User: The target is a transposon-transfer assisting family protein from an unclassified Blautia: MKLTVEEMILMKSFDHSKRSTAVASIAAEVTSMTDPELKKMCMDLKEKIAAMPDSEFTAIDFTVYDEDLVNAG

The starting nanobody, numbered sequentially, is: QVQLQESGGGLVQPGGSLRLSCAASGDTSGVLVNGWYRQAPGHQRELVAVKYAFSGTGYTESVKGRFTISRDNARKMVYLQMNSLKPEDTAVYYCNAIQVRFGGGGYRAYDYWGQGTQVTVSS

Expert: All structures here are computed rather than measured, as is every verdict on whether a mutation strengthens, weakens or preserves binding.

User: The binder's Phe54, in CDR2, lies against target Ser13, Phe14, Glu29 and Met33, with a backbone hydrogen bond to Ser13. Does F54Y change its hold?

Expert: Yes, it is predicted to hold on better, and becomes the reference. Tyr54 keeps the same contacts, while binder Val33 and Tyr52 settle against target Asp66, and Leu47 against Tyr65. The added hydroxyl has no evident partner, so the gain may come from that seating.

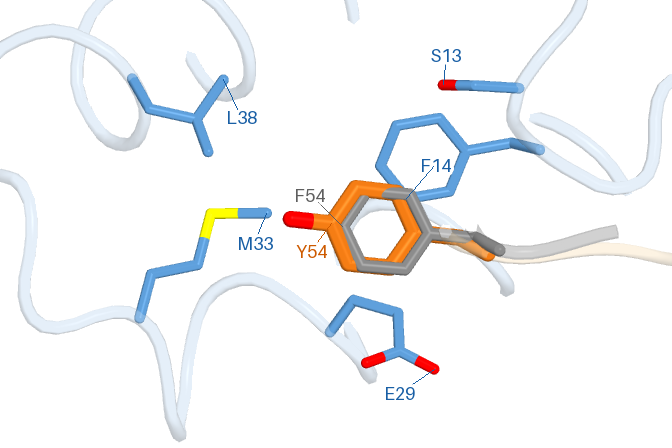
F54Y beside target Ser13, Phe14, Glu29 and Met33, with the old side chain gray, the new orange and the target blue. Only one of the repeated predictions is pictured each time, with dashes for its possible hydrogen bonds; the text counts only contacts that most of the models share.

User: Binder Leu32 (CDR1) touches target Ile9 and Leu10; Tyr52 (CDR2) touches Lys12 and Ser13 and hydrogen-bonds to Asp66; Tyr107 (CDR3) touches Glu6 and Met41 and bonds to Glu37's backbone. Is L32N/Y52G/Y107E likely to hurt?

Expert: Yes, predicted binding falls sharply, and no reliable complex emerges. Stripping three bulky contact residues may be too much, but their effects cannot be separated.

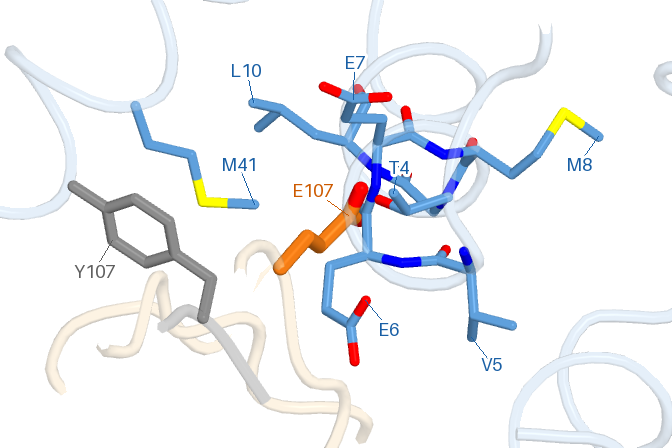
Y107E, overlaid on the reference pose, near target Glu6, Glu7 and Met41.

User: Binder Val33 rests on target Asp66. Changing it along with Leu32 and Tyr107, is L32K/V33I/Y107F better or worse than the reference?

Expert: Much worse, by prediction, with no trustworthy placement. A charge beside the target's nonpolar Ile9 and Leu10 could be costly, as could losing the tyrosine hydroxyl.

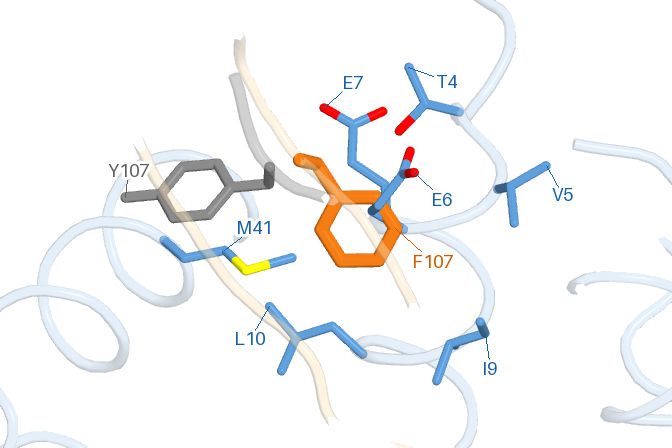
Y107F, overlaid on the reference pose, near target Glu6, Leu10 and Met41.

User: Would Y107Q alone, replacing the ring against target Glu6 and Met41, improve our hit?

Expert: No, it is a large predicted setback, leaving the binding mode uncertain. This reference seems to depend on the tyrosine, perhaps to cover the target's Met41.

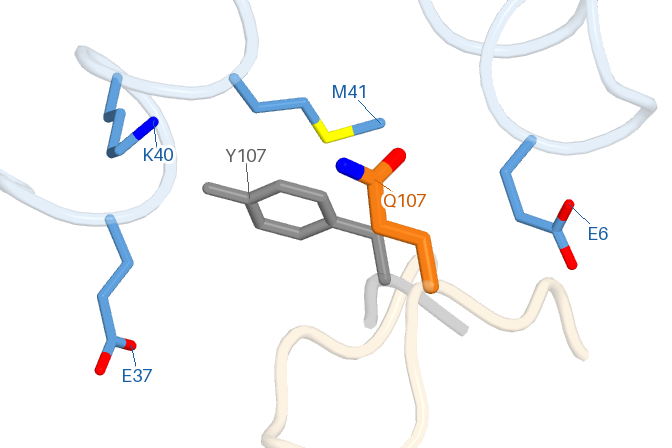
Y107Q near target Glu6, Glu37, Lys40 and Met41.

User: Binder Gly30 grazes target Asp35, and Ile98 in CDR3 touches Ile9, Asp66 and Val70. Does G30V/I98V/Y107D hold on any differently?

Expert: Yes, it is expected to lose much of its hold, and cannot be placed with confidence. An aspartate near the target's acidic Glu6 is one suspect, though the other mutations may contribute.

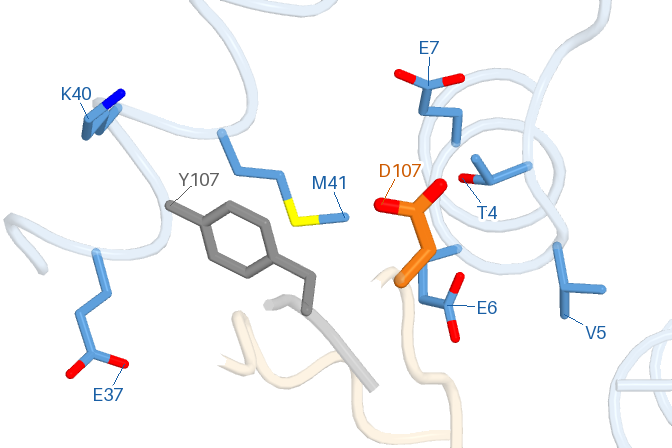
Y107D, overlaid on the reference pose, near target Glu6, Glu37 and Met41.

User: Binder Ser29 only brushes target Asp35, while Arg101 forms a salt bridge with Glu37. Is S29F/R101P likely to hurt?

Expert: Yes, badly, according to the prediction, which finds no dependable pose. Proline cannot form that salt bridge and may distort CDR3, but its share of the loss is unknown.

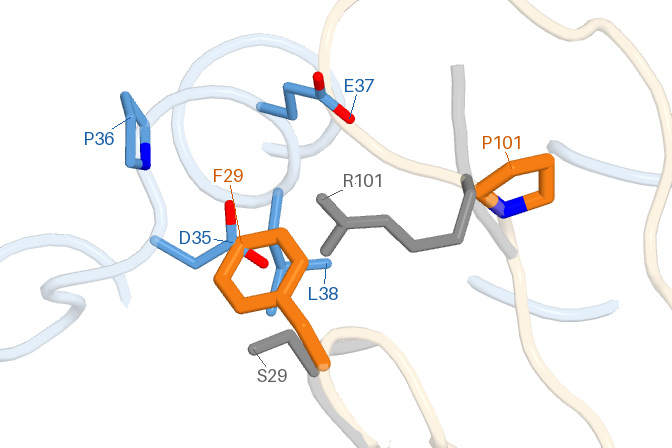
S29F and R101P, overlaid on the reference pose, near target Asp35, Glu37 and Leu38.

User: Tell me whether L32V, shortening the side chain on target Ile9 and Leu10, binds better or worse.

Expert: Worse, as modelled. Val32 touches target Ser13 instead, and the binder shifts. CDR3 gains contact with target Met41 and Glu7, but the packing on Tyr65 and Asp66 that came with F54Y disappears. Leucine's reach may help seat this reference.

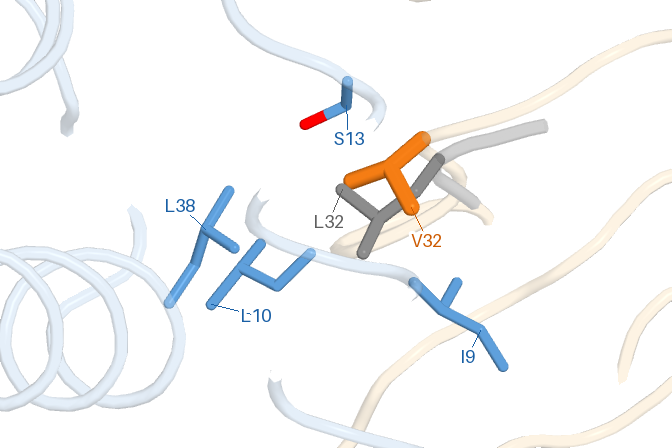
L32V beside target Ile9, Leu10, Ser13 and Leu38.

User: Would Y107N, putting a small amide where tyrosine meets target Glu6 and Met41, be an improvement?

Expert: No, the computed setback is severe, with no convincing complex. Like glutamine, asparagine probably cannot replace the ring's packing in this setting.

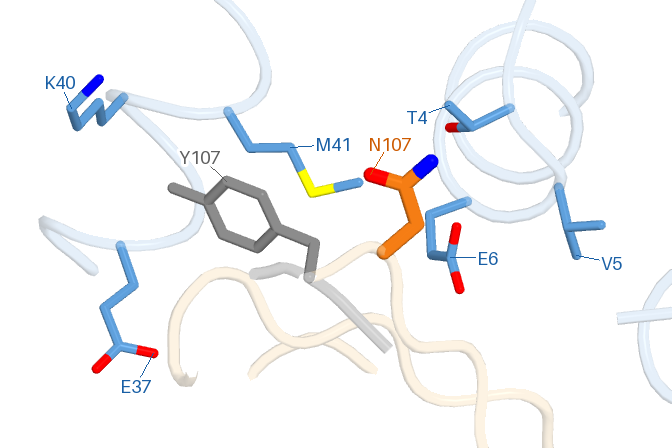
Y107N, overlaid on the reference pose, near target Glu6, Glu37 and Met41.

User: Binder Ser55 hydrogen-bonds to target Ser13 and touches Phe14. In CDR3, Val100 meets Glu6, Ile9 and Met41, and Phe102 lies on Glu37, bonding to it through the backbone. Does S55A/V100L/F102L change the hold?

Expert: Yes, the predicted hold is stronger, and this mutant becomes the reference. Ala55 gives up the hydroxyl's bond but keeps the backbone one. Leu100 additionally reaches target Leu10, and Leu102 adds Lys40 and Met41. Fuller nonpolar packing on these helices plausibly outweighs some lost contact with Tyr65 and Asp66, though no mutation can be credited individually.

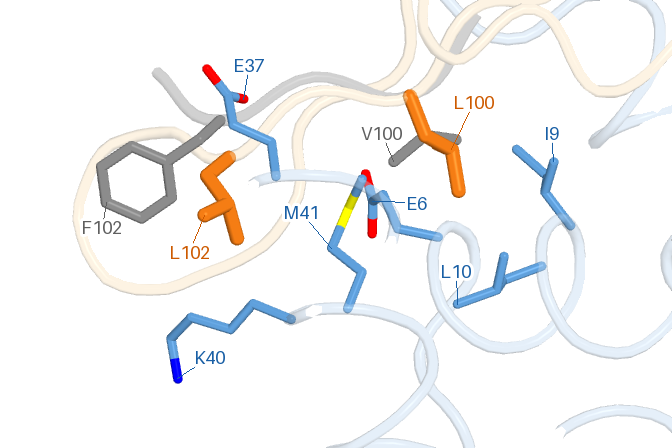
V100L and F102L against target Ile9, Leu10, Glu37, Lys40 and Met41.

User: Binder Tyr54 covers target Phe14, Glu29 and Met33, and Asp111 touches Ala72. Tyr107 now meets Glu6, Glu7 and Met41, bonding to the methionine's backbone. Will Y54L/Y107K/D111M hurt?

Expert: Yes, a steep drop is predicted, and the pose is unresolved. Losing two aromatic rings together is a possible cause.

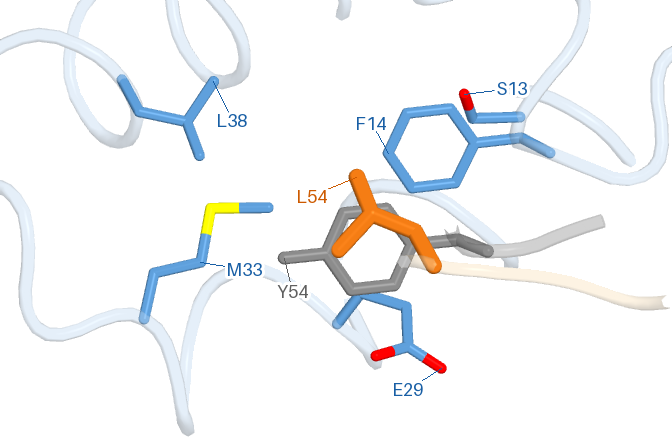
Y54L beside target Ser13, Phe14, Glu29 and Met33.

User: On this reference, does Y107Q, at that same spot by target Met41, bind better or worse?

Expert: Neither; predicted binding is about equal, and the reference stands. Gln107 still touches target Glu6 and Met41, without the Glu7 contact or the hydrogen bond. The mutation that was so damaging earlier is now tolerated, perhaps because the binder's new leucines supply enough packing around Met41.

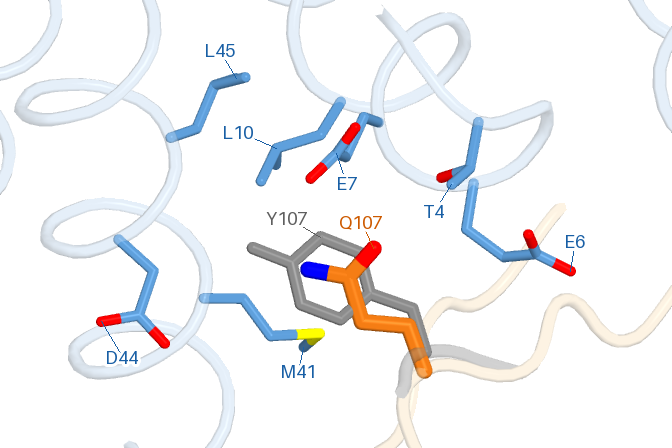
Y107Q near target Glu6, Glu7 and Met41.

User: Binder Ser29 and Gly30 both skim target Asp35. Would S29D/G30N/Y107H improve our hit?

Expert: No, it is a predicted setback. Asn30 hydrogen-bonds to target Asp35, Asp29 finds no lasting partner, and His107 keeps Glu6 and Met41. The binder shifts, gaining a salt bridge from Arg108 to target Glu6 but losing Arg101's to Asp35, along with packing on Ile9 and Leu38. The new polar contacts apparently fail to compensate.

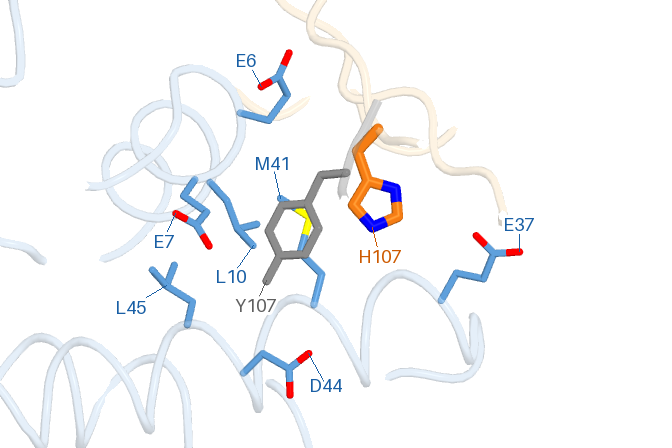
Y107H near target Glu6, Glu7 and Met41.

User: Binder Leu102 sits against target Glu37, Lys40 and Met41. Does G30R/L102Y/Y107D hold on differently?

Expert: Yes, far more weakly in the model. The pose moves, and Arg30 pairs with target Asp35 while Arg101 lets go of it. Tyr102 bonds to target Leu38's backbone but loses the bond to Glu37. Asp107 lands near target Glu6, where repulsion probably adds to the damage.

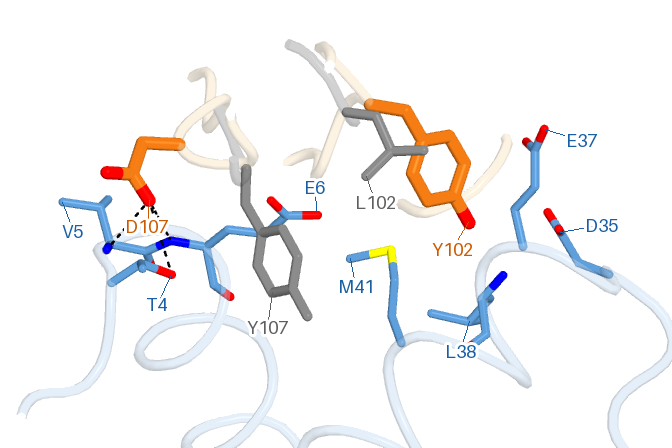
Y107D and L102Y near target Glu6, Glu37, Leu38 and Met41, with the old binder overlaid on the new pose.

User: Binder Thr57 (CDR2) and Gly103 (CDR3) make no consistent contact, while Tyr107 lies on target Glu6, Glu7 and Met41. Is T57A/G103R/Y107Q likely to hurt?

Expert: No, it is predicted to help, and becomes the reference. Arg103 forms a salt bridge with target Glu37, Gln107 touches Glu6 and Met41, and Ala57 stays clear. Since Y107Q alone is neutral here, the added charge pair is the likeliest explanation, although T57A is not tested separately.

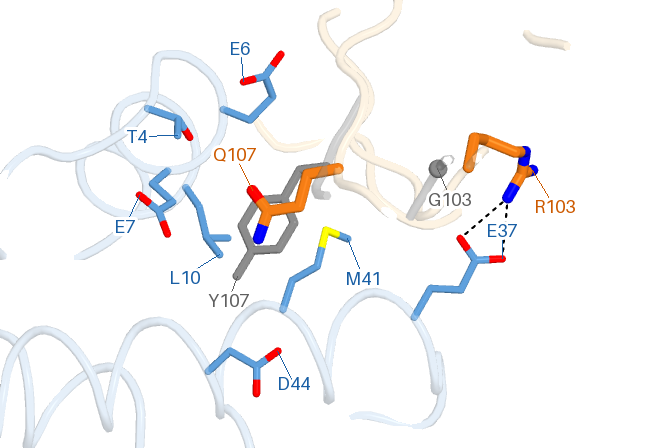
Y107Q and G103R near target Glu6, Glu37 and Met41.

User: Binder Leu100 spans target Glu6, Ile9, Leu10 and Met41. Changing it with Arg103 and Gln107, is L100V/R103S/Q107Y better or worse?

Expert: Far worse, the prediction says. Tyr107 regains its earlier contacts, but Val100 misses target Glu6 and Leu10, Ser103 loses Glu37, and Leu32 leaves Leu38. The restored ring seems unable to offset thinner packing and a missing salt bridge.

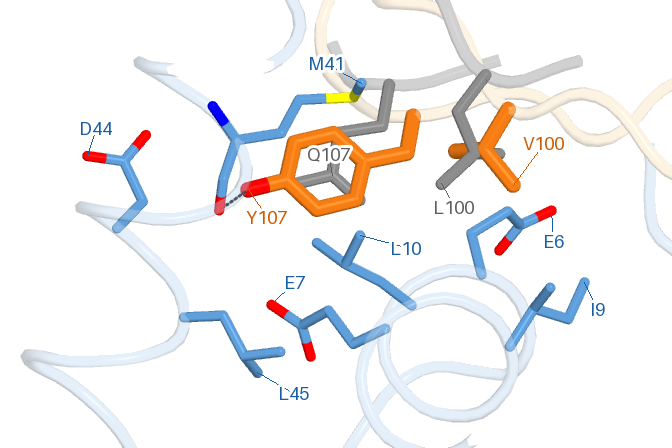
Q107Y and L100V near target Glu6, Ile9, Leu10 and Met41.

User: Binder Gly30 is beside target Asp35, Tyr52 hydrogen-bonds to Asp66, and Arg101 bridges Asp35 and Glu37. Would G30A/Y52H/R101I be an improvement?

Expert: No, a major setback is expected. Ala30 just grazes target Leu38, His52 keeps Lys12 and Ser13 but not the Asp66 bond, and Ile101 disengages. The binder shifts, probably because it loses polar anchors on both sides of the site.

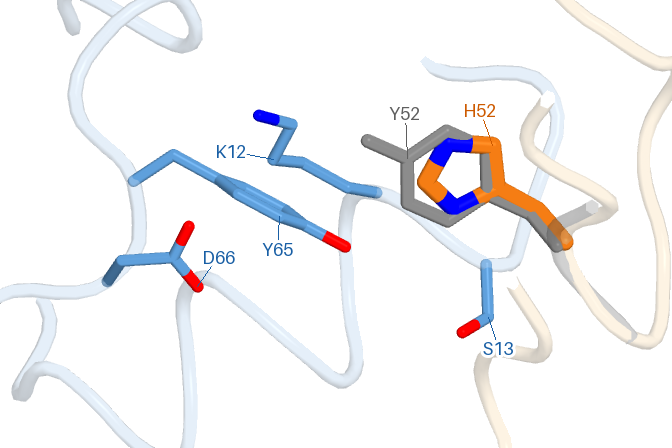
Y52H beside target Lys12, Ser13 and Asp66.

User: With binder Ser29 near target Asp35, Tyr52 bonded to Asp66 and Leu102 on Glu37, Lys40 and Met41, does S29K/Y52W/L102K alter the hold?

Expert: Yes, the modelled hold is much weaker. Lys29 hardly engages target Asp35, Trp52 lacks the Asp66 bond, and Lys102 keeps only Glu37, which Arg103 releases. Extra positive charge seems of little use when it forms no salt bridge and costs packing.

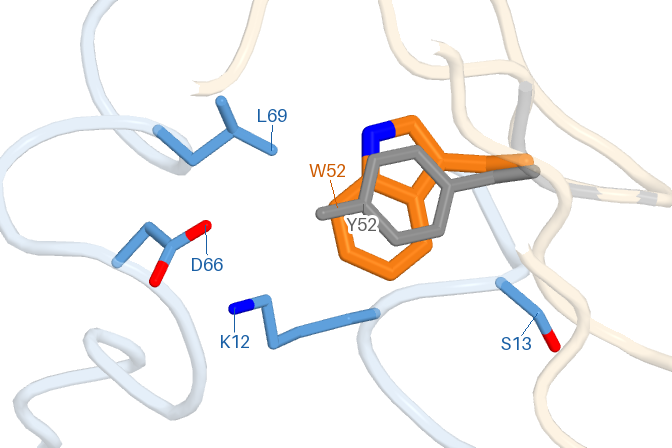
Y52W beside target Lys12, Ser13 and Asp66.

User: Is Y52W/Q107N, changing the binder's partner for target Asp66 and its glutamine on Glu6 and Met41, likely to hurt?

Expert: Yes, the predicted loss is large. Asn107 retains its neighbors, and Trp52 still touches target Lys12 and Ser13 but again misses Asp66. That points to tyrosine's hydroxyl, though the shorter amide may matter too.

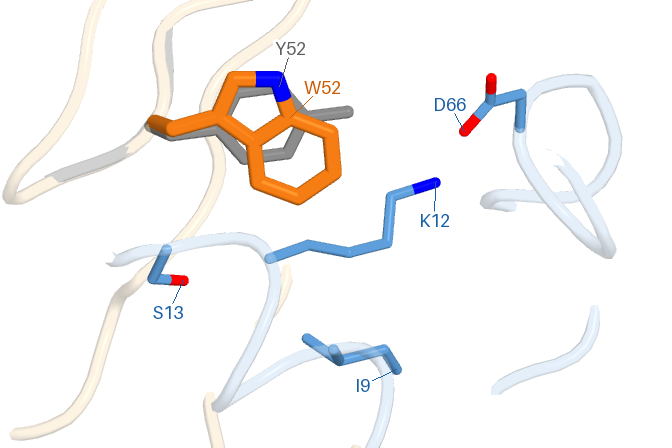
Y52W near target Ile9, Lys12, Ser13 and Asp66.

User: Binder Leu32 now touches target Leu10, Ser13 and Leu38, while Gly58 in CDR2 has no regular contact. Does L32V/G58I bind better or worse?

Expert: Better, by prediction, so it becomes the reference. Val32 keeps target Ser13 and Leu38, and Ile58 stays off the target. Binder Gly30 gains a backbone hydrogen bond to target Asp35, Val33 meets Asp66, and Tyr37 meets Glu67. L32V alone hurt an earlier reference, so the remodelled loops or Ile58 may make the difference; the contacts do not settle which.

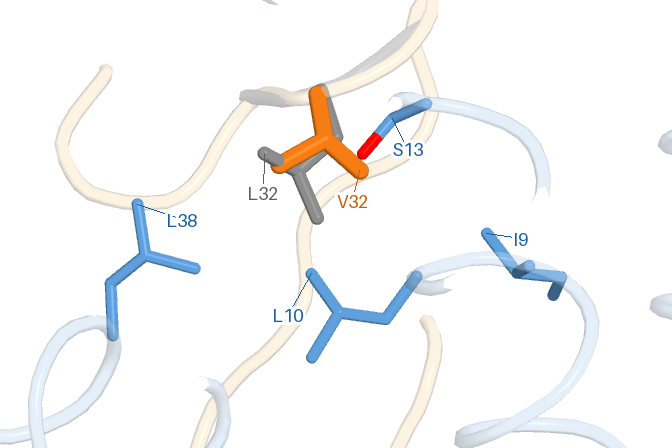
L32V near target Leu10, Ser13 and Leu38.

User: Which design is best overall, and what does this target want?

Expert: That last mutant, predicted to bind far better than the start, with a confidently modelled interface. It carries L32V, F54Y, S55A, T57A, G58I, V100L, F102L, G103R and Y107Q: QVQLQESGGGLVQPGGSLRLSCAASGDTSGVVVNGWYRQAPGHQRELVAVKYAYAGAIYTESVKGRFTISRDNARKMVYLQMNSLKPEDTAVYYCNAIQLRLRGGGQRAYDYWGQGTQVTVSS

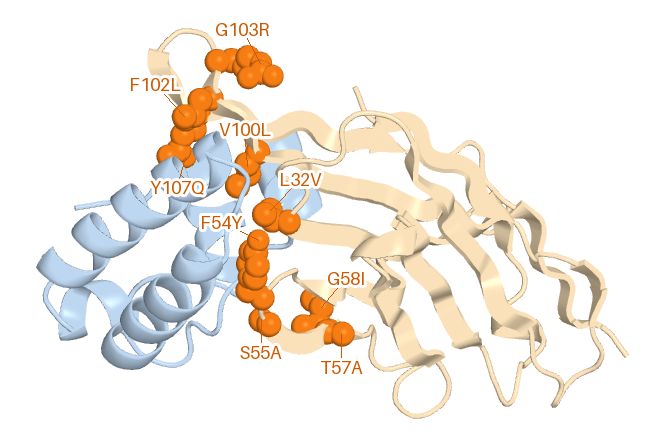
The final complex, with the target pale blue, the binder pale orange and the changed side chains as orange spheres.

The predictions favor nonpolar CDR3 side chains on the target's helices: Ile98 against Ile9 and Val70, and leucines at binder positions 100 and 102 covering Ile9, Leu10 and Met41. Beside them, they favor arginines at 101 and 103, facing the target's acidic Asp35 and Glu37.

In CDR2, they favor Tyr52 hydrogen-bonded to target Asp66, Tyr54 over Phe14 and Met33, and backbone bonds from positions 54 and 55 to Ser13. Binder framework residues extend the interface, with Arg45 pairing with target Glu67 and Leu47 resting on Tyr65.

Other preferences depend on context. Binder position 107 accepts glutamine only on the leucine-bearing references, and position 32 suits leucine or valine according to its surroundings. The predictions argue against acids at 107 near target Glu6, replacing Tyr52 or Arg101, and trading nonpolar packing for charge, although those warnings all come from mutants with several changes.